Substitutions in an antibody Fv designed against a NifU domain protein

The target was NIF system FeS cluster assembly NifU N-terminal domain-containing protein, from Bacteria candidate phyla.

Target sequence (residues written without a prefix): MVYSTVIRDRFRHPRFRGRIPEPQAAFEDVNPLCGDRIRIECRIVNGTLSDARHHGDSCAICAASADMLLEMVVGRATDEAAAVPAAAVIERLEAEIRPTRMRCVTLPISVLHSALSAVKAPPR

Starting Fv (heavy chain H:, light chain L:, each numbered sequentially): VH: QVQLQQWGAGLLKPSETLSLTCAVYGGSFSGYYWSWIRQPPGKGLEWIGEIKHSGRTKYNPSLKSRVTMSVDTSKNQFSLKVSSVTAADTAVYFCARIDRVNRAMDVWGKGTTVTVSS VL: QSVLTQPPSASGTPGQRVSISCSGSSSDVSYDNVWWYQQLPGTAPKLLIFGNNRRPSGVPDRFSGSKSGTSASLAISGLRSEDEADYYCAAEGLITAHIVFGTGTKVTVL

The predicted pose of the binder on its target:
Amino acid sequence: MVYSTVIRDRFRHPRFRGRIPEPQAAFEDVNPLCGDRIRIECRIVNGTLSDARHHGDSCAICAASADMLLEMVVGRATDEAAAVPAAAVIERLEAEIRPTRMRCVTLPISVLHSALSAVKAPPR
Amino acid sequence: QVQLQQWGAGLLKPSETLSLTCAVYGGSFSGYYWSWIRQPPGKGLEWIGEIKHSGRTKYNPSLKSRVTMSVDTSKNQFSLKVSSVTAADTAVYFCARIDRVNRAMDVWGKGTTVTVSS
Amino acid sequence: QSVLTQPPSASGTPGQRVSISCSGSSSDVSYDNVWWYQQLPGTAPKLLIFGNNRRPSGVPDRFSGSKSGTSASLAISGLRSEDEADYYCAAEGLITAHIVFGTGTKVTVL
């Protein structure tokens, strides 16, 4: 499969791969159909996602989606980070995602949502 | 504080081309996406399309054959053209900003009334 | 074509709770996220809810959203006269990012 330039770059040169020591929020999940596994770890300061890192074993679309997602949301309120639409990530990948590969994009989104949903909402 | 100011011709004859412009003040142009929405009198909202500062577009499929959107990044402006107008194109037209993360239309222009005579 | 159906009207007296449904019938539009907009008479729409149930800063907590499957709902608790407006849900295609607005609901405060 020929990937977009963005997907290939993020897979080969991720900007947000890694771990966060003693994270305030974390979650890990797998796509049971293909075995993609992504963990996201978060640092939260005053209701803002100040840092986040991902790691795991996944296809290029899933890894690039996770990396792009975290780039989009670091520095944003946890409420925003927990509710990123798949279309926002797909737009940043600059590729057409077949319906059968949509779970590659949505897995990191759902992992981030789950990580942040265990954290008490900051005051508005 | 971001503001959107819009203008364009308000009265058209059938078959003419509708042309509207929206200018962005007090905020980043390249950090957001830009949209046009219309509302026929007494009716609901209809999304027309979306454009990035790069000029890349997405259009409502029902309008795509007649719609062209464009940007002028030097002026922080984006524009809408609707060709071959009919009375069905009579509406209030709004420009709006789309947030790149949550995809919400979080800032709107005040609207421009366009009337297509019979 | 994608359609998000809302009741054409809803009403209540001050202090009551009013709920507005939003339901889709097309496979082209995913309900992973729903937005809600308020349009006061003679004005542009204003964002009330993003991400199904999240309020932007400045929107009172008496406005709440929810989603279950292909159905979404906006609730207005403690109804006030200034809530008299048209309300629109919106959704977008998962792949295409095409935006669809609901048919709109006029809320009347009696």

All structures and effects on binding came from computational prediction, and none was measured.

Step 1. The likely effect of H:K58R + L:F50G was much weaker binding. In the starting design, H:K58 formed a salt bridge with target E91, and the framework residue L:F50 rested against target E80. The variant could not be placed reliably on the target, so its contacts were unknown. Arginine kept the charge whereas glycine removed a whole aromatic ring, which made L:F50G the likelier cause, although the two were not separated. The starting design remained the parent sequence.

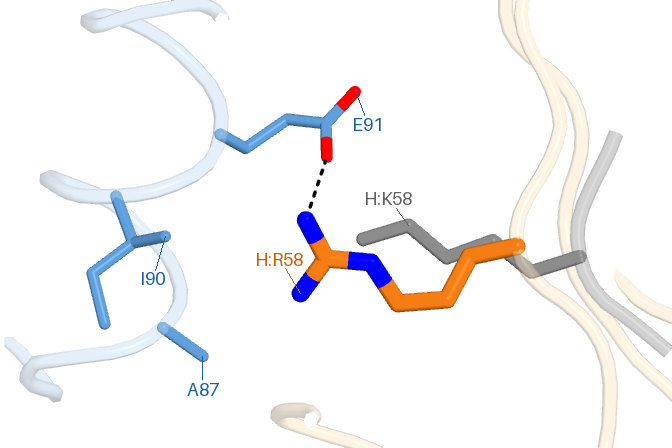
H:K58R beside target A87, I90 and E91, with the old side chain in gray, the new one in orange and target residues in blue. In every panel, a dashed line is a polar contact in that particular model; only those that persist from model to model count as bonds in the text.

Step 2. As a result of L:D32E + L:G93L, predicted affinity decreased. L:D32 in CDR-L1 had hydrogen-bonded to the backbone of target A86, a bond the longer glutamate did not keep. L:G93 in CDR-L3 had only grazed A87, and leucine there found no lasting partner. Nearby, L:I95 came away from target M102. The added bulk may have disturbed the fit of these loops, and neither substitution was kept.

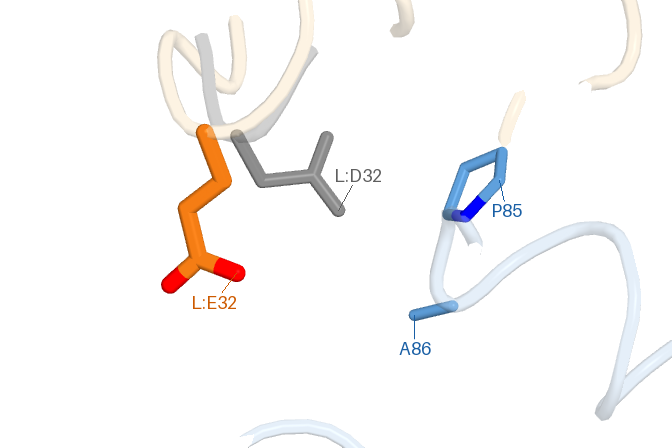
L:D32E beside target P85 and A86.

Step 3. The binder bearing H:R100D + L:R54Y was predicted to outperform the parent sequence. H:R100 in CDR-H3 had held a positive charge near target R92; aspartate replaced that repulsion with salt bridges to R76 and R92. In CDR-L2, L:Y54 gave up the arginine's salt bridge with D79 but lay against both D79 and A83. L:N33 gained a hydrogen bond to the A83 backbone, while the H:K52–E91 salt bridge, the L:D32–A86 hydrogen bond and the L:I95–M102 contact disappeared. Charge reversal was the most plausible source of the gain, though it was not tested alone. Both substitutions entered the parent sequence.

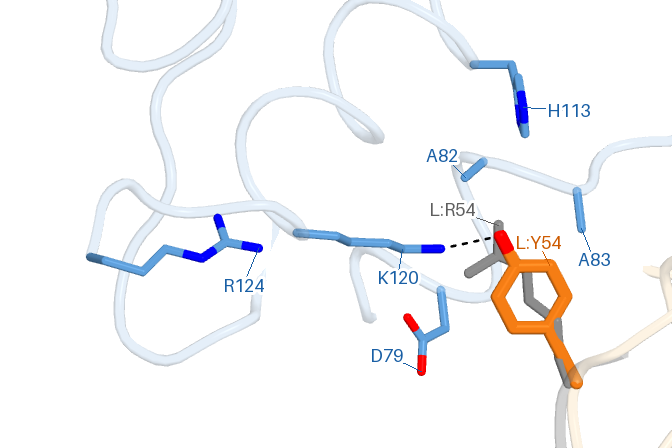
L:R54Y among target residues including D79, A82 and A83.

Step 4. With H:R103L in place, the binder was expected to bind the target much worse. The CDR-H3 arginine had lain across target P85 and A88. Leucine kept those contacts and added A87, and H:K52 regained its salt bridge with E91. The light chain loosened, however: L:W35 left P85, L:L94 left A86, and L:N33 lost its bond to the A83 backbone. This suggested that the arginine helped seat neighbouring residues in a way that a shorter, branched side chain could not. H:R103 was retained.

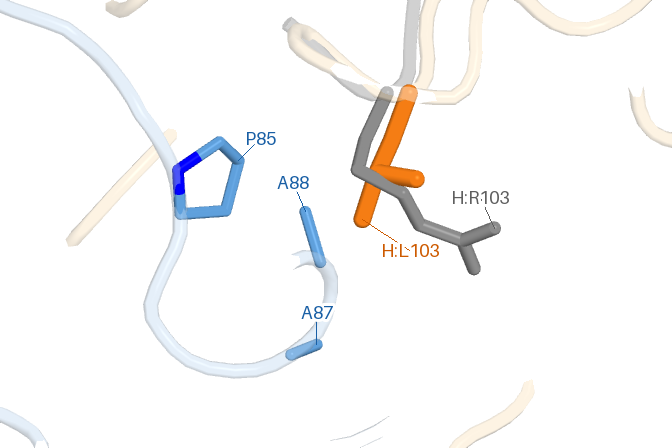
H:R103L with target P85, A87 and A88.

Step 5. H:D100W was predicted to make binding much weaker. Tryptophan made contact with target M72 and R92 but forfeited the aspartate's salt bridges to R76 and R92, and L:L94 lost touch with A86. Taken with the earlier arginine at this position, the result implied that this basic patch rewarded a negative charge more than a large contact surface. The parent sequence kept H:D100.

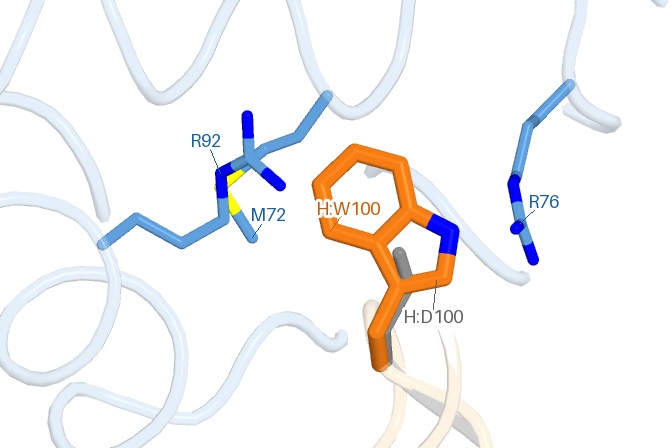
H:D100W with target M72, R76 and R92.

Step 6. With H:K58N + L:S30E, computed affinity fell sharply. The short, neutral asparagine lost the salt bridge from H:K58 to target E91 and made no stable contact in its place. Neither serine nor glutamate at L:30 in CDR-L1 engaged the target, and the L:L94–A86 contact was again lost. Removing a positive partner for E91 was the simplest explanation, although an indirect effect of the added acid could not be excluded. The pair was discarded.

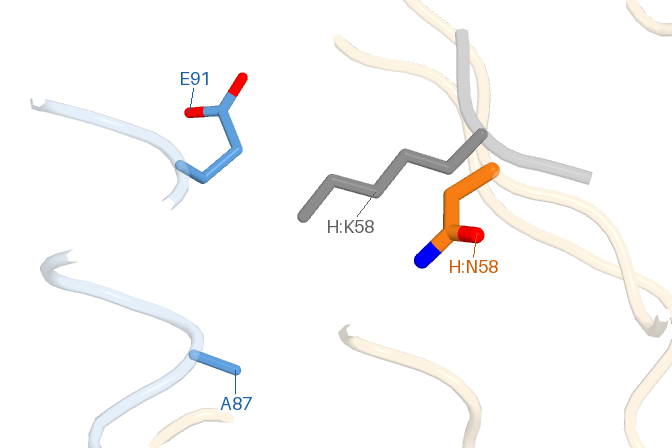
H:K58N near target A87 and E91.

Step 7. The binder bearing H:R103M + L:Y54Q fell far short of the parent sequence in the prediction. H:R103 had covered target P85 and A88, and L:Y54 had covered D79 and A83. No dependable complex emerged once the arginine's charge and the tyrosine's ring were both gone, so there were no new contacts to interpret. The loss agreed with the sensitivity of H:103 in step 4 but could not be assigned to either substitution, and both were dropped.

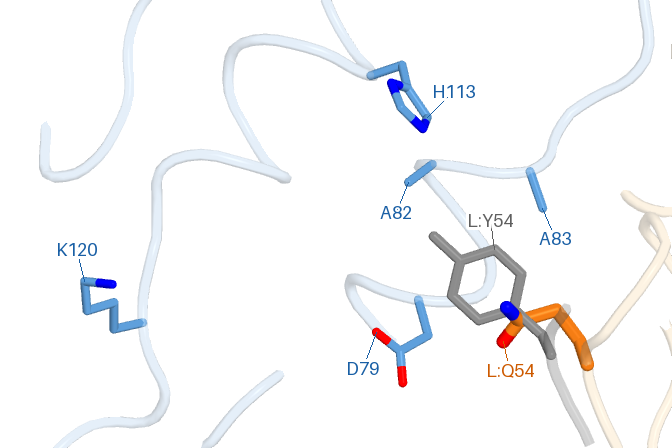
L:Y54Q among target residues including D79, A82 and A83.

Step 8. With H:R56K + H:V101N in place, modelled binding was much worse. H:R56 in CDR-H2 had both leaned on target E91 and paired with its charge, while H:V101 in CDR-H3 had sat against R76. The variant's position on the target was too uncertain to read. Lysine offered fewer hydrogen-bond donors than arginine, and asparagine put a polar amide where a nonpolar side chain had fitted; either might have mattered. The parent sequence was unchanged.

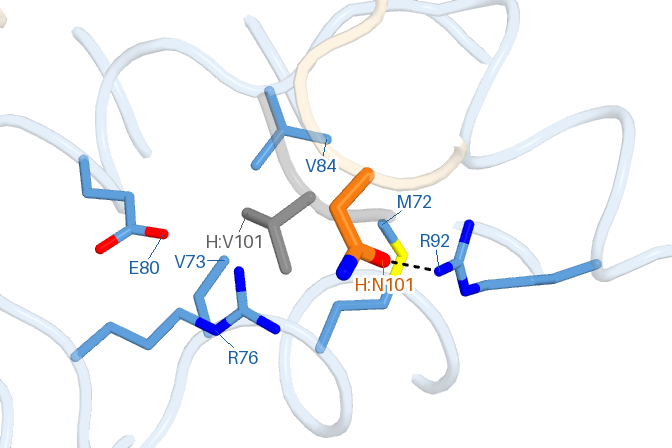
H:V101N among target residues including M72, R76, E80 and R92.

Step 9. The predicted effect of H:D99M + H:R103H, both in CDR-H3, was far weaker binding. H:D99 had formed a salt bridge with target R76 while sitting close to the like-charged E80; methionine engaged neither. Histidine at H:103 touched A87 instead of P85 and A88. The disturbance spread: H:D100 lost R76, L:F50 lost E80, and H:E50 came near the negative charge of E91. New contacts from H:R56 to E94 and from L:N33 to A83 apparently did not compensate. Neither substitution was carried forward.

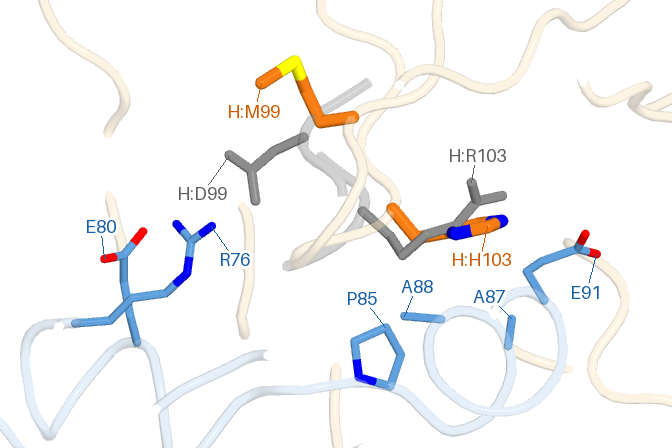
H:R103H and H:D99M with target residues including R76, E80, P85, A87 and A88.

Step 10. As a result of L:F50Y + L:E92S, predicted affinity increased. Tyrosine lay against target E80 and A83 just as phenylalanine had. Serine in CDR-L3 gave up the glutamate's contact with A87, while L:I95 recovered M102 and L:L94 left A86. These contacts did not clearly explain the gain. A hydroxyl may have suited the polar surface around E80, or shedding a negative charge may have helped at a site with several acidic residues. Both substitutions joined the parent sequence.

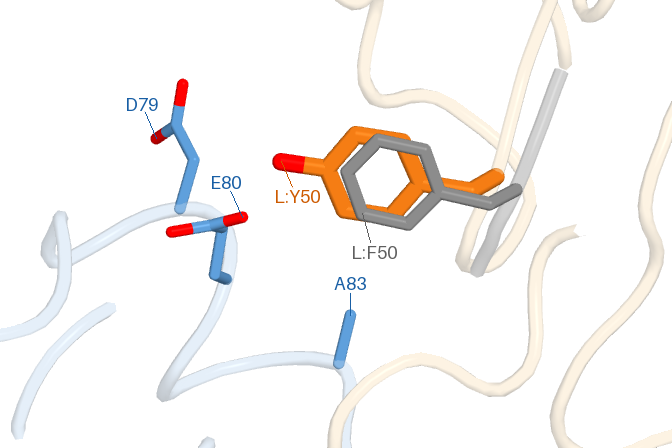
L:F50Y with target D79, E80 and A83.

Step 11. The binder bearing L:Y54F was predicted to underperform the parent sequence. Phenylalanine preserved the contacts with target D79 and A83. L:Y50 lost A83, yet H:K58 settled against E91, H:V101 reached E80, and H:N102 hydrogen-bonded to E80, so the contacts alone did not account for the decline. Since only a hydroxyl had been removed, a polar group may have been preferable beside the charged D79. L:Y54 stayed.

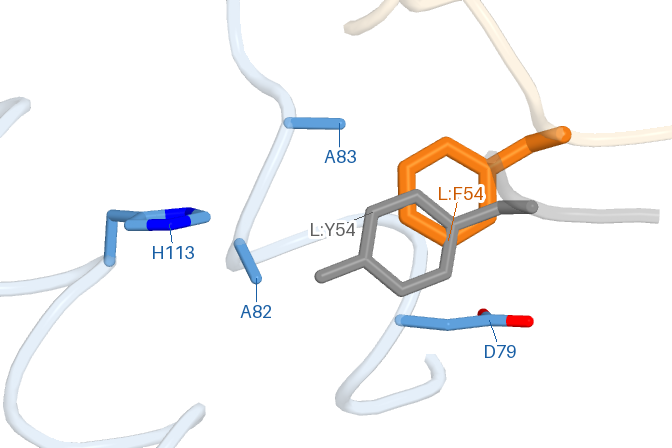
L:Y54F with target D79, A82, A83 and H113.

Step 12. With H:N102T + L:Y50N in place, the binder was expected to bind much worse. H:N102 in CDR-H3 had only skimmed target E80, A83 and P85, whereas threonine rested on E80. Asparagine at L:50 lost the ring's contacts with E80 and A83, and L:Y54 shifted from A83 toward E80. As in step 1, a large loss accompanied removal of the aromatic ring at L:50, making that the more suspect change. The variant was set aside.

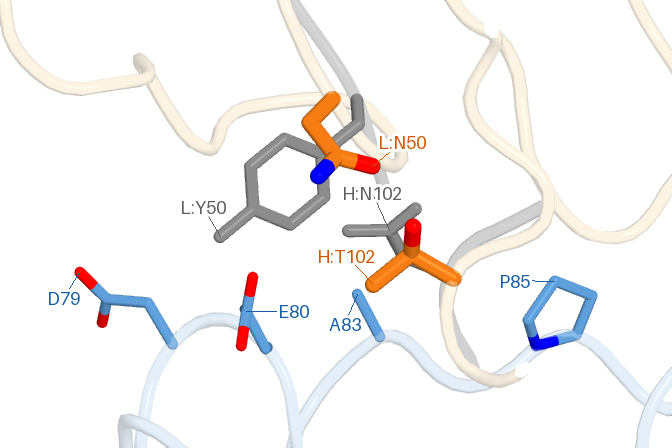
H:N102T and L:Y50N with target D79, E80, A83 and P85.

Step 13. L:N33F + L:G51V was predicted to weaken binding greatly. L:N33 in CDR-L1 had touched target P85, and L:G51 in CDR-L2 had scarcely reached A83. Each larger replacement contacted both A83 and P85. Elsewhere, though, L:Y50 came off E80, H:R56 lost its salt bridge with E91 and touched E94, and H:E50 approached the like charge of E91. Extra bulk at this close approach probably displaced the Fv, trading useful pairings for local hydrophobic contact. Both substitutions were rejected.

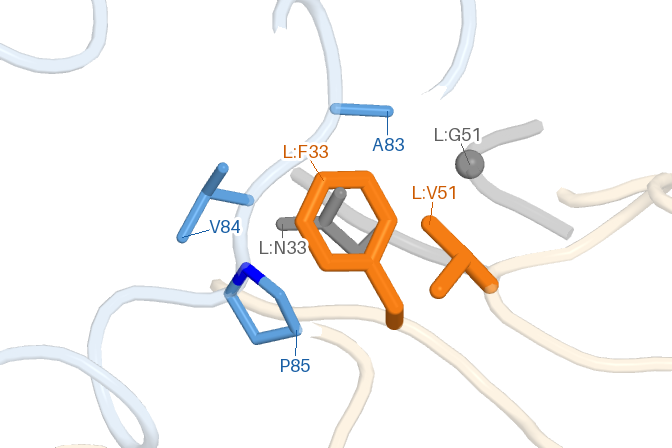
L:N33F and L:G51V with target A83, V84 and P85.

Step 14. With H:N102T alone, computed affinity increased. Threonine again replaced the asparagine's glancing contacts with steady packing against target E80, and H:D99 no longer sat close to that residue's negative charge. The compact, beta-branched side chain may have filled the space better while easing the repulsion. This result also pointed to L:Y50N as the damaging half of step 12. H:N102T was added to the parent sequence.

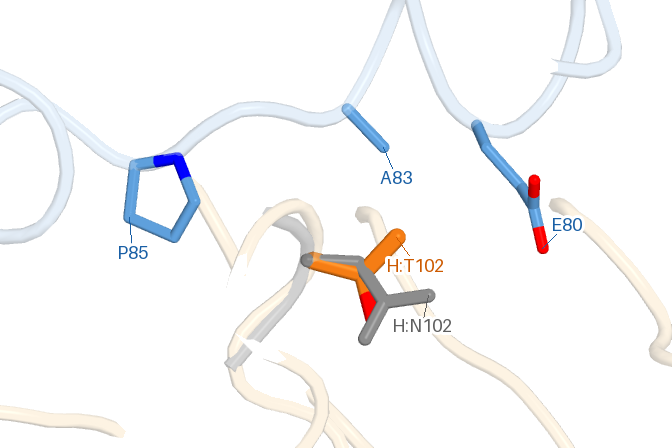
H:N102T with target E80, A83 and P85.

Step 15. The binder bearing L:Y54H was predicted to perform much like the parent sequence. Tyrosine had spanned target D79, A82 and A83, whereas the smaller histidine touched only D79. The alanine contacts therefore seemed to contribute little from this position. Histidine, unlike the phenylalanine of step 11, still offered a polar group near D79, which may explain why it was tolerated. With no clear gain, L:Y54 was kept.

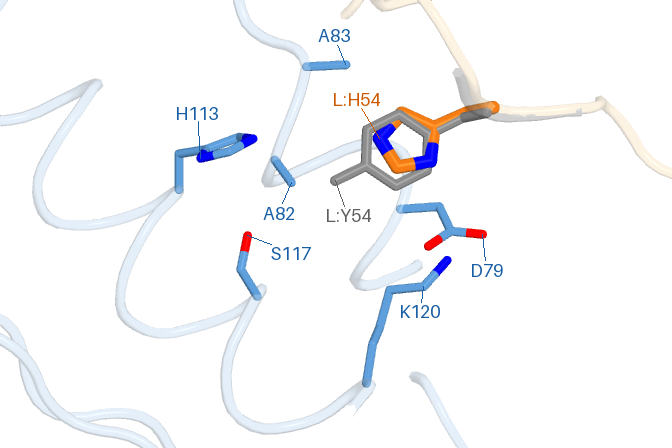
L:Y54H among target residues including D79, A82 and A83.

Step 16. With H:Y33M + L:G51I in place, modelled binding was far worse. Methionine in CDR-H1 still lay against target E91, as tyrosine had, and isoleucine made fuller contact with A83 than glycine. However, L:N33 lost P85, and L:Y50 lost D79 and A83. This echoed step 13 and suggested that a branched side chain at L:51 pushed its neighbours off the target, though losing the H:Y33 ring may also have contributed. Neither substitution was adopted.

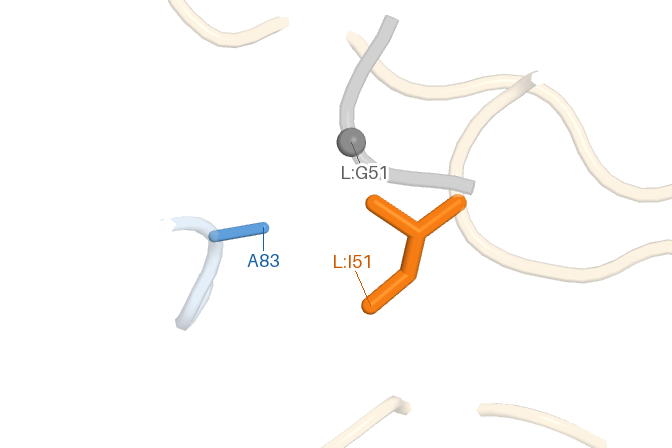
L:G51I beside target A83.

Step 17. The expected effect of L:Y50F + L:Y54R, which restored the starting residues at both positions, was neither stronger nor weaker binding. Phenylalanine kept the contacts with target D79, E80 and A83. Arginine gave up A82 and A83 but formed a salt bridge with D79, and L:D32 regained its hydrogen bond to the A86 backbone. The tie hinted that H:R100D and L:E92S had driven the gains in steps 3 and 10, although opposing effects within this pair remained possible. The parent sequence stood.

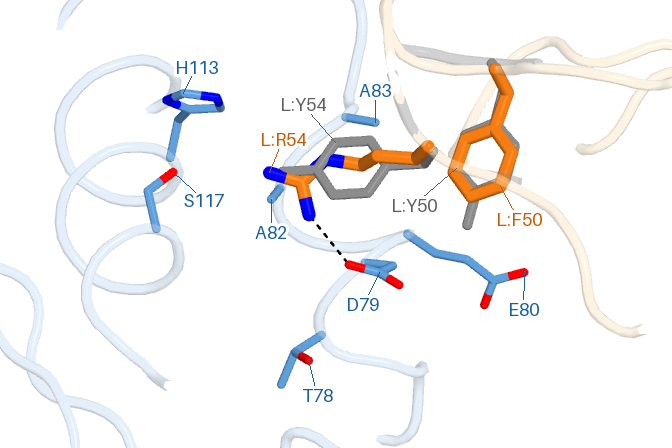
L:Y54R and L:Y50F with target residues including D79, E80, A82 and A83.

The best design was the parent sequence from step 14, carrying H:R100D + H:N102T + L:F50Y + L:R54Y + L:E92S. It was predicted to bind far better than the starting design, and its interface was modelled with confidence.

Final sequence: VH: QVQLQQWGAGLLKPSETLSLTCAVYGGSFSGYYWSWIRQPPGKGLEWIGEIKHSGRTKYNPSLKSRVTMSVDTSKNQFSLKVSSVTAADTAVYFCARIDDVTRAMDVWGKGTTVTVSS VL: QSVLTQPPSASGTPGQRVSISCSGSSSDVSYDNVWWYQQLPGTAPKLLIYGNNYRPSGVPDRFSGSKSGTSASLAISGLRSEDEADYYCAASGLITAHIVFGTGTKVTVL

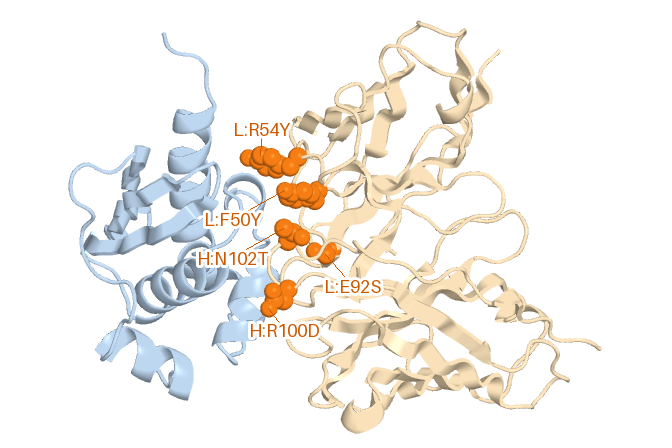
The whole final complex, with the target in pale blue, the binder in pale orange and side chains that differ from the start as orange spheres.

The predictions favored a heavy chain that matched the target's charges. Aspartates at H:99 and H:100 paired with target R76, and H:D100 also reached R92. Basic H:R56 and H:K58 met E91, with H:Y33 alongside. Compact side chains completed CDR-H3's fit, with H:V101 against M72 and R76 and H:T102 against E80. Arginine was preferred at H:103, over P85 and A88, even though it formed no salt bridge with the target.

In the light chain, the predictions favored close fit: an aromatic ring at L:50 over D79, E80 and A83, L:N33 and L:W35 against P85, and L:L94 and L:I95 against M102. L:54 accepted tyrosine, histidine or arginine, each able to offer a polar group to D79, while serine at L:92 was supported only as part of a pair.

The clearest changes to avoid, each tested alone, were tryptophan at H:100, leucine at H:103 and phenylalanine at L:54. Paired substitutions also argued against a positive charge at H:100, a neutral residue at H:58, a small side chain at L:50 and added bulk around L:33 and L:51. Extra local contact did not improve predicted binding when it came at the cost of charge pairing or the fit of neighbouring residues.